# Shaping a nanobody against a multi-ubiquitin domain-containing protein

The surface this nanobody covers runs from a patch of beta strand, across a helix, to a proline-rich stretch of turns and loops. It belongs to a multi-ubiquitin domain-containing protein from Hyphomicrobiales, and the sequence may represent just one domain.

Target: MTNDDKKDGHDKTITIVVNGTPHSVPKNDELTYAEVVTYFDPTYPQHPQTVYSVTYTRGDKPKEGTLSPGGSVKAKDGMDFHVIPTSES

Starting nanobody: EVQLVESGGGVVQPGGSLRLSCAASGFTVRTSIMYWYRQAAGIERELIASILFDDNKYYVDSVKGRFTISRDNSENTMYLQMNSLRAEDTGLYYCARLNPYAVGPGGSTLDDYAYWGQGTLVTVSS

A model of the two together, with the target as the first chain:
Amino acid sequence: MTNDDKKDGHDKTITIVVNGTPHSVPKNDELTYAEVVTYFDPTYPQHPQTVYSVTYTRGDKPKEGTLSPGGSVKAKDGMDFHVIPTSES
Amino acid sequence: EVQLVESGGGVVQPGGSLRLSCAASGFTVRTSIMYWYRQAAGIERELIASILFDDNKYYVDSVKGRFTISRDNSENTMYLQMNSLRAEDTGLYYCARLNPYAVGPGGSTLDDYAYWGQGTLVTVSS
């Protein structure tokens, strides 16, 4: 019996950066708006009136863009997210 | 379908310890953003701890150093170890999983941002 960590490809990780802070995420997953915002602010569900502006660089087609609420983007190693809280009523 | 079942609540004296469990089905705990919340009578649910994919963890100041969030990926279960319990820790404790497609504000409640269990009651009494 082996006790090695047998991994398939979805257990591999990549690094993304959110407002300068690196985070490990699963390789080949999509990252949703809610997930990226949570890496910025782990209290995210406690702020129901805050809207966040999410932009990124170093993506994969497109290389740069925005991430809208309810949306997702393909995860790529080295993606650089900027999350900015905005006010909205 | 996503289900979360909390257990391990009970009555304990101040200074005591409890470990809460959150058994998950319909998703993988290892790759999910998950939370513990608590709710005292007459107030809104309060986020007390969260755990991210790479085991980055957040704690609210009132529990930091006393509570530990963790998970056992082989049992698909999240835990909350609660030490040095105080009367103010009394409440209904919920585990939750981030809804990854939550759309944000618009009058939404916490129920729109996460999938929730039914809660387990913790009573700290002298």

Every structure and outcome here is computed, and none is measured. Numbering is sequential along each chain, not by an antibody scheme.

Of the nanobody's binding loops, CDR1 initially lies over the target's Glu35, Thr38 and Pro45, and forms a salt bridge to its Asp11. CDR2 covers the strand patch and target Tyr39, while CDR3 reaches from target Thr32 to the region around Pro48. Each mutant is built on, and compared with, the best design so far, called the incumbent. All swaps are in the binder.

## Glycine 104 to aspartate and serine 108 to aspartate

Predicted binding is about unchanged, and the starting design stays. Position 104 gives up a glancing touch on target Tyr44, position 108 still grazes target Pro48, and binder Pro105 leaves target Val51. These CDR3 sites are probably peripheral enough to leave the new charges in water.

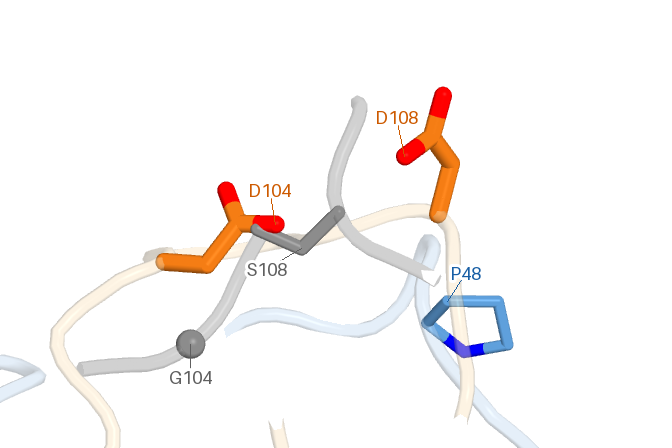
Glycine 104 and serine 108 to aspartate near target Pro48, with the old binder laid onto the new pose, old side chains gray, new ones orange and target residues blue. Here and below, any dashes link polar atoms that lie close in one sampled model; the discussion ignores those that don't recur across predictions.

## Aspartate 54 to lysine, leucine 98 to aspartate and serine 108 to glycine

This mutant is predicted to bind far more weakly and has no reliable placement. In the incumbent, Asp54 hydrogen-bonds to the backbone of target Ser24, and Leu98 nestles against the target's Ala34, Glu35 and Tyr44. Burying a carboxylate beside a glutamate is a plausible cost, though the other swaps may contribute.

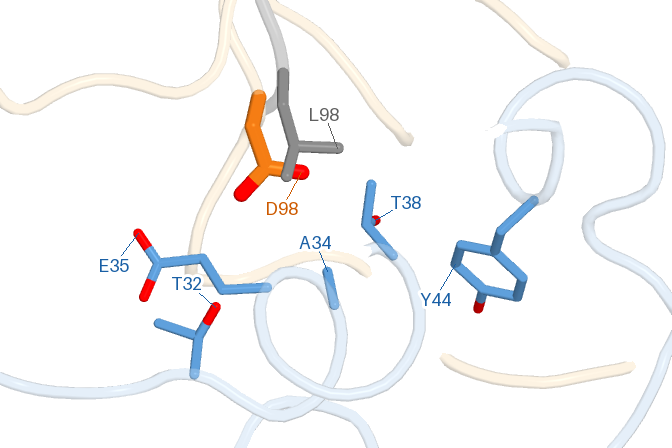
Leucine 98 to aspartate, with target Ala34, Glu35 and Tyr44.

## Phenylalanine 53 to valine, tyrosine 58 to histidine, tyrosine 101 to leucine and alanine 102 to tryptophan

The combination underperforms in silico. Binder Phe53 covers the target's strand patch of Thr13, Ser24, Val25 and Pro26, whereas the smaller valine meets target Tyr39 instead. His58 keeps the tyrosine's partners, but Leu101 lets go of target Thr32. New contacts, including Trp102 against target Pro48, apparently fail to repay the losses.

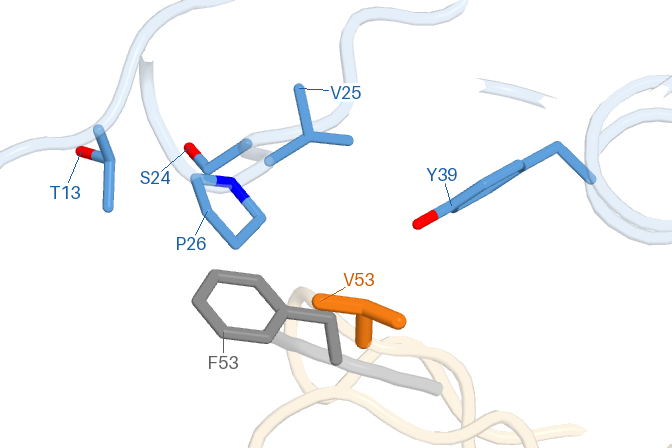
Phenylalanine 53 to valine, with target Thr13, Ser24, Val25, Pro26 and Tyr39.

## Isoleucine 33 to lysine, asparagine 56 to threonine and leucine 98 to lysine

Predicted binding is far weaker, with no trustworthy arrangement of the complex. The incumbent's Asn56 only brushes target His23, but its Ile33 and Leu98 both rest on target Glu35. Lysines might seem natural partners for that acid, yet stripping water from them may cost more than a salt bridge returns.

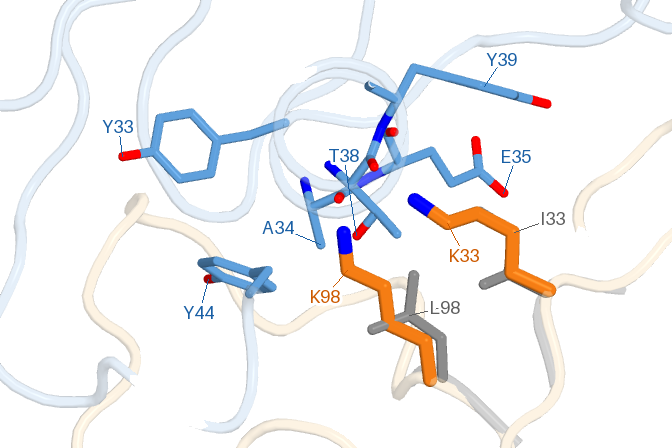
Isoleucine 33 and leucine 98 to lysine, laid onto the earlier pose beside target Ala34, Glu35 and Thr38.

## Leucine 52 to methionine, leucine 98 to tyrosine and tyrosine 101 to glutamine

These swaps underperform badly in silico, leaving the binder's position uncertain. The original residues touch the target at Tyr39, around Ala34 and at Thr32, respectively. No charge is added, so one possibility is that tyrosine is too bulky for the space Leu98 fills.

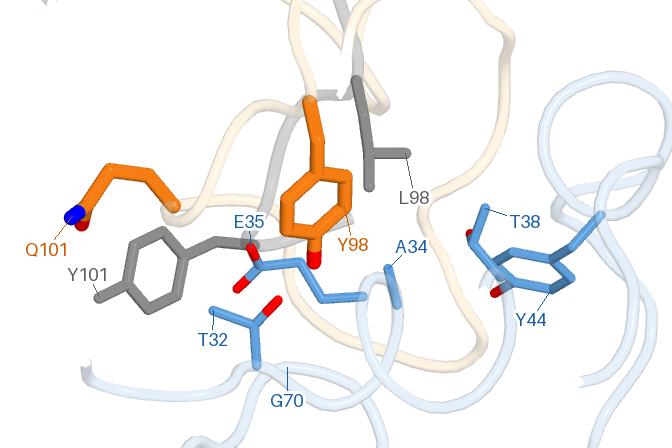
Leucine 98 to tyrosine and tyrosine 101 to glutamine, with target Thr32, Ala34 and Tyr44.

## Leucine 52 to isoleucine, asparagine 56 to alanine and proline 100 to alanine

This mutant is predicted to bind more tightly and becomes the incumbent. Ile52 still leans on target Tyr39, and Ala56 drops a marginal touch on target His23. Ala100 preserves proline's backbone hydrogen bond to target Thr32 and its packing on Thr32 and Glu35. Such similar contacts do not explain the gain.

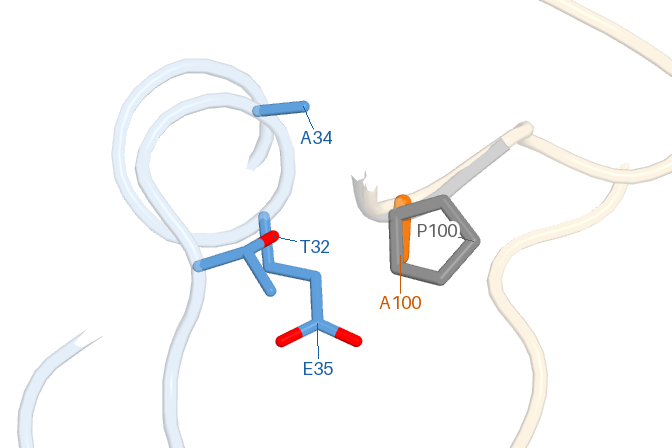
Proline 100 to alanine, with target Thr32, Ala34 and Glu35.

## Threonine 31 to leucine and alanine 114 to isoleucine

The pair outperforms the incumbent in silico, and both swaps are kept. Neither old residue holds a lasting contact. Now Leu31 in CDR1 reaches target Lys6, and Ile114 in CDR3 reaches target Pro45. Binder Leu98 also gains that proline, and Tyr101 gains target Thr2. The larger hydrophobic side chains probably extend the buried surface.

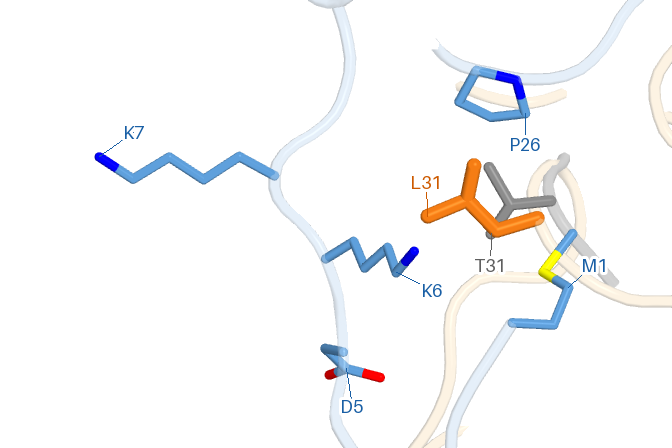
Threonine 31 to leucine, with target Asp5, Lys6, Lys7 and Pro26.

## Isoleucine 33 to valine, tyrosine 35 to leucine, phenylalanine 53 to leucine and aspartate 54 to valine

Predicted binding is stronger, and all four swaps carry forward. The binder shifts, and CDR2 redistributes its work. Val54 gives up aspartate's hydrogen bonds to target His23 and the Ser24 backbone, but takes over the strand patch from Phe53. Leu53 moves to target Glu35 and Tyr39. In CDR1, Val33 only skims the helix, while Leu35 stays on target Pro45.

The binder's framework joins in, with Tyr37 hydrogen-bonding to that proline's backbone and Leu47 resting against it. The recent contacts with target Lys6 and Thr2 disappear, and binder Leu98 leaves target Glu35. Unlike the earlier shrinking of residue 53, this one keeps the strand patch covered, which may be why it fares differently.

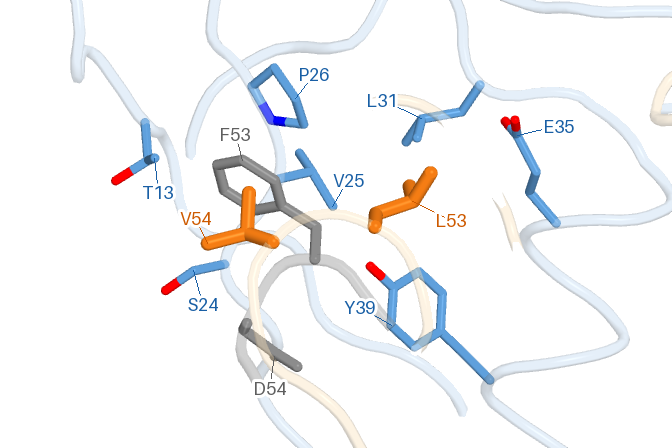
Aspartate 54 to valine and phenylalanine 53 to leucine, with target Thr13, Val25, Pro26, Glu35 and Tyr39.

## Alanine 56 to tyrosine and leucine 98 to isoleucine

The mutant is predicted to bind more weakly. Tyr56 keeps target Tyr39 and adds His23 and Pro42, while Ile98 trades target Ala34 and Pro45 for Tyr44. Binder Ala100 loses its hydrogen bond to target Thr32 and its contact with Glu35. Isoleucine branches nearer the backbone and may displace CDR3, outweighing the added packing.

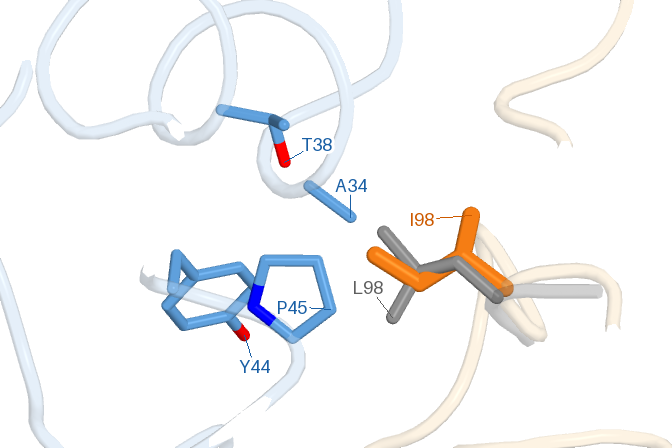
Leucine 98 to isoleucine, with target Ala34, Tyr44 and Pro45.

## Valine 33 to asparagine, leucine 98 to phenylalanine and tyrosine 113 to leucine

Here predicted binding is much weaker. Asn33 remains marginal, Phe98 adds target Tyr44, and Leu113 keeps target Pro48. Elsewhere, the hydrogen bonds from binder Tyr37 to target Pro45 and binder Ala100 to target Thr32 vanish, and Leu47 comes off Pro45. The larger ring may wedge the surfaces apart.

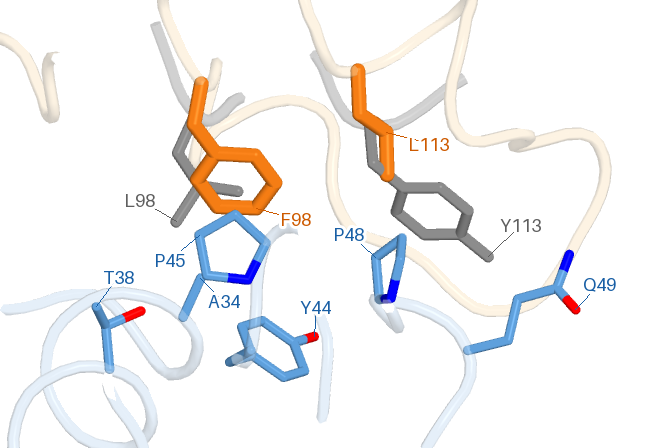
Leucine 98 to phenylalanine and tyrosine 113 to leucine, with target Ala34, Tyr44, Pro45 and Pro48.

## Arginine 30 to serine, aspartate 55 to asparagine, tyrosine 58 to phenylalanine and leucine 110 to phenylalanine

In silico, this set underperforms. Positions 30 and 55 are peripheral before and after, and Phe58 retains target Pro42 and Thr43. Phe110 holds target Pro48 but loses Gln46, while binder Leu47 slips from target Pro45. A flat ring may fit this edge less well than leucine.

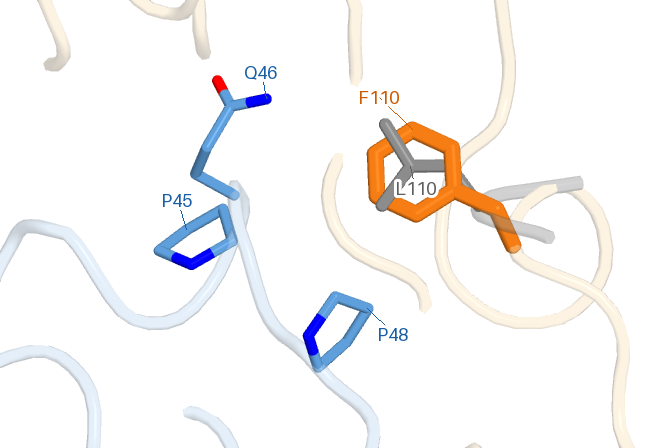
Leucine 110 to phenylalanine, with target Pro45, Gln46 and Pro48.

## Leucine 31 to histidine, aspartate 55 to threonine and alanine 56 to isoleucine

Far weaker binding is predicted. His31 still meets target Pro26, and Thr55 sheds only a faint contact. Ile56, however, moves from target Tyr39 to His23, binder Leu53 loses target Glu35, and Val54 loses target Thr13 and Pro26. Adjacent beta-branched residues may reshape CDR2 and partly uncover the strand patch.

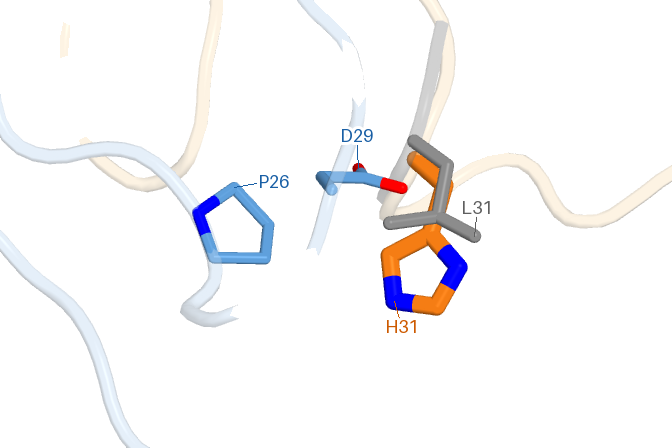
Leucine 31 to histidine, with target Pro26 and Asp29.

## Aspartate 55 to asparagine, valine 103 to leucine, leucine 110 to phenylalanine and tyrosine 113 to glutamine

This mutant underperforms the incumbent in silico. Asn55 drifts from target Ser24, and Leu103 only grazes target Gly70, where valine sits snugly. Phe110 and Gln113 keep their predecessors' partners, including target Pro48. The contacts explain little, although glutamine lacks the aromatic face that often suits a proline.

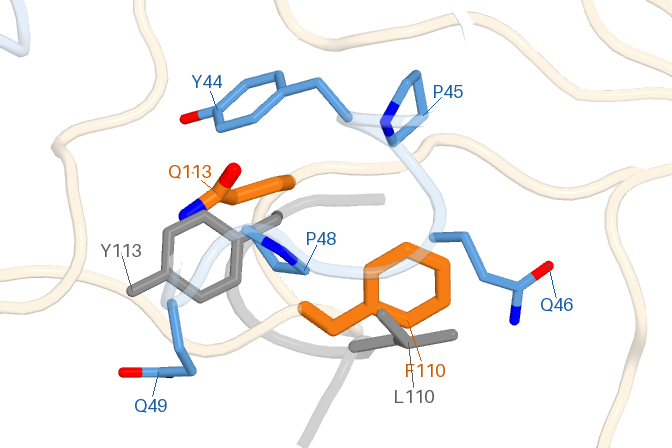
Leucine 110 to phenylalanine and tyrosine 113 to glutamine, with target Pro45, Gln46 and Pro48.

## Leucine 31 to asparagine and tyrosine 113 to phenylalanine

Predicted binding holds about level, so the incumbent stays. Binder Asn31 replaces firm packing on target Pro26 with light touches on Pro26, Asp29 and Glu35. Phe113 lies against target Pro48 as tyrosine does. Both the leucine and the tyrosine's hydroxyl appear dispensable in this setting.

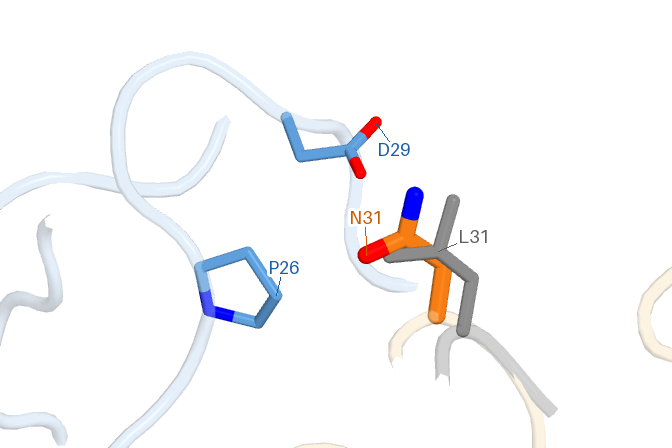
Leucine 31 to asparagine, with target Pro26 and Asp29.

## Leucine 53 to phenylalanine, alanine 100 to proline and valine 103 to alanine

The mutant is predicted to bind more weakly. The restored Phe53 adds target Val25 and Pro26, but binder Val54 loses target Thr13, suggesting that the neighbours compete for one patch. Pro100 keeps the hydrogen bond to target Thr32 while losing Glu35, and Ala103 exchanges target Gly70 for Tyr33 and Pro69.

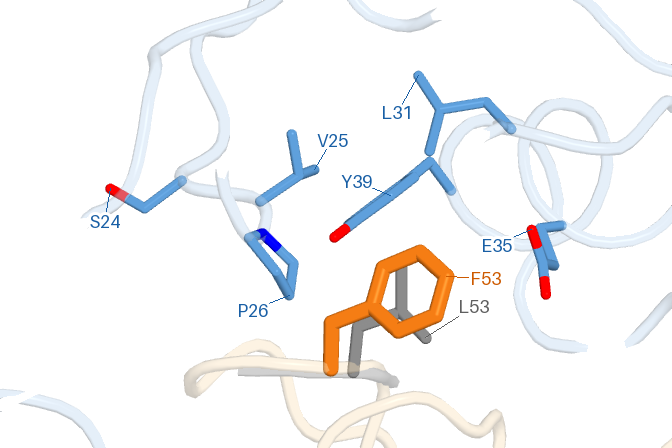
Leucine 53 to phenylalanine, with target Val25, Pro26, Glu35 and Tyr39.

## Isoleucine 52 to aspartate and tyrosine 101 to threonine

The pair underperforms heavily in silico, and no dependable complex emerges. In the incumbent, Ile52 covers target Thr38 and Tyr39, and Tyr101 rests on target Thr32. Aspartate probably places an unpaired charge against the helix, while threonine may fall short of tyrosine's reach.

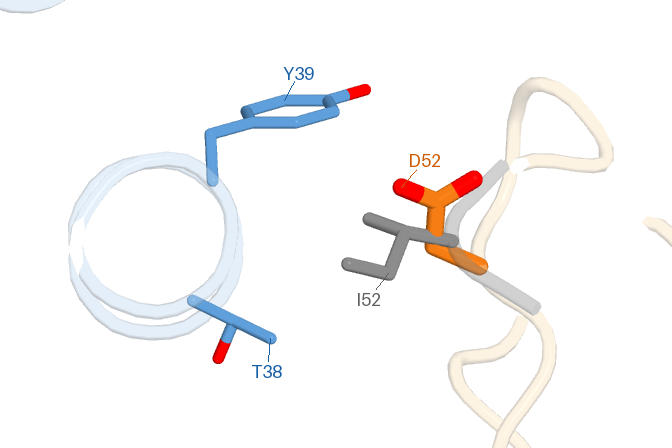
Isoleucine 52 to aspartate, with target Thr38 and Tyr39.

## Leucine 31 to tyrosine, leucine 53 to isoleucine and tyrosine 113 to valine

Predicted binding is far weaker. Tyr31 keeps target Pro26 and Val113 keeps target Pro48, but Ile53 loses target Glu35 and binder Leu47 leaves target Pro45. These modest changes do not fully explain so large a drop. Altered branching at 53 and the missing ring at 113 are both candidates.

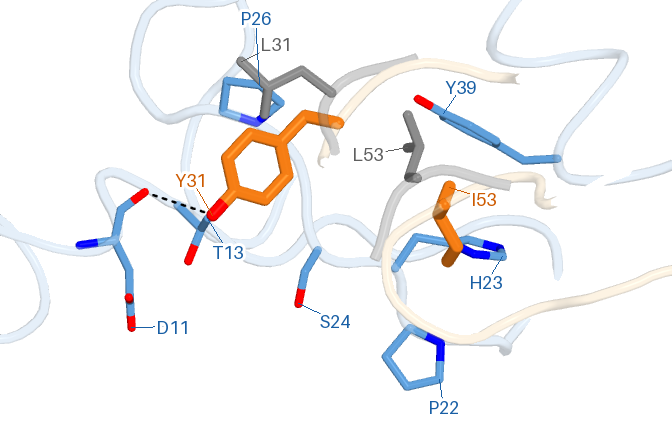
Leucine 53 to isoleucine and leucine 31 to tyrosine near target Pro26 and Tyr39, with the old binder laid onto the new pose.

## Arginine 30 to lysine, leucine 98 to aspartate and asparagine 99 to arginine

This mutant is predicted to bind much more weakly and cannot be placed with confidence. The incumbent's Arg30 and Asn99 hardly engage the target, whereas its Leu98 bridges target Ala34 and Pro45. Charge in that nonpolar space is again a likely cause, perhaps compounded by arginine's bulk next door.

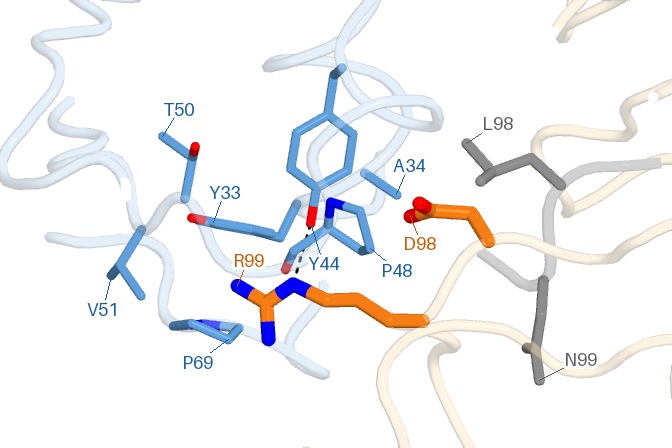
Leucine 98 to aspartate and asparagine 99 to arginine, with target Tyr33, Ala34 and Tyr44.

## Isoleucine 52 to asparagine and alanine 100 to tryptophan

These swaps underperform by a wide margin in silico, giving no convincing binding mode. Asparagine puts a polar amide where Ile52 covers target Thr38 and Tyr39. Tryptophan may not fit where Ala100 lies close to target Thr32 and Glu35. Either swap could be responsible.

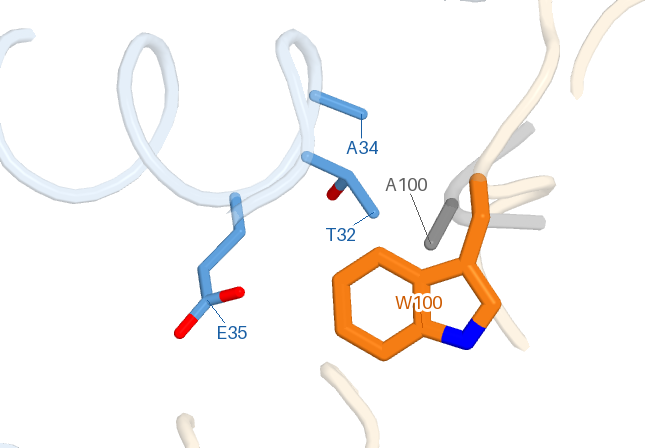
Alanine 100 to tryptophan, with target Thr32, Ala34 and Glu35.

## The resulting design and what the target wants

The best design is the eighth mutant, predicted to bind far more tightly than the start, with a confidently modelled interface. Its accumulated swaps give Leu31, Val33, Leu35, Ile52, Leu53, Val54, Ala56, Ala100 and Ile114.

Final nanobody: EVQLVESGGGVVQPGGSLRLSCAASGFTVRLSVMLWYRQAAGIERELIASIILVDAKYYVDSVKGRFTISRDNSENTMYLQMNSLRAEDTGLYYCARLNAYAVGPGGSTLDDYIYWGQGTLVTVSS

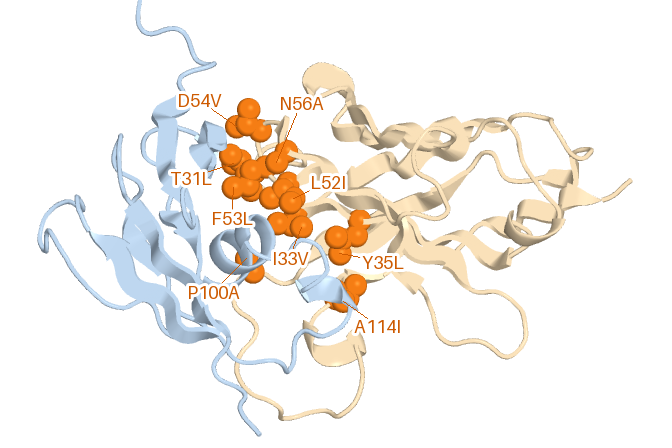
The whole final complex, with the target pale blue, the binder pale orange and side chains that differ from the start as orange spheres.

The predictions favor a mostly hydrophobic, closely fitted binder surface, although grouped swaps make each positional preference an inference. In CDR2, they favor aliphatic Ile52 and Leu53 against the helix at target Tyr39, Val54 over the strand patch, a small residue at 56, and Tyr58 on target Pro42 and Thr43.

In CDR3, they favor leucine at 98, between target Ala34 and Pro45: every mutant replacing it underperforms in silico. A small Ala100 suits the backbone hydrogen bond to target Thr32, with Tyr101 alongside and Val103 on target Gly70. Target Pro48 is best served by Leu110 and an aromatic ring at 113, and target Pro45 by the binder's Leu35, Leu47 and hydrogen-bonding Tyr37.

Polar residues appear tolerable at binder positions 31, 104 and 108. The predictions disfavor charge or polarity at 52 and 98, extra bulk at 56, 98 and 100, and new contacts gained at the expense of the hydrogen bonds to target Thr32 and Pro45.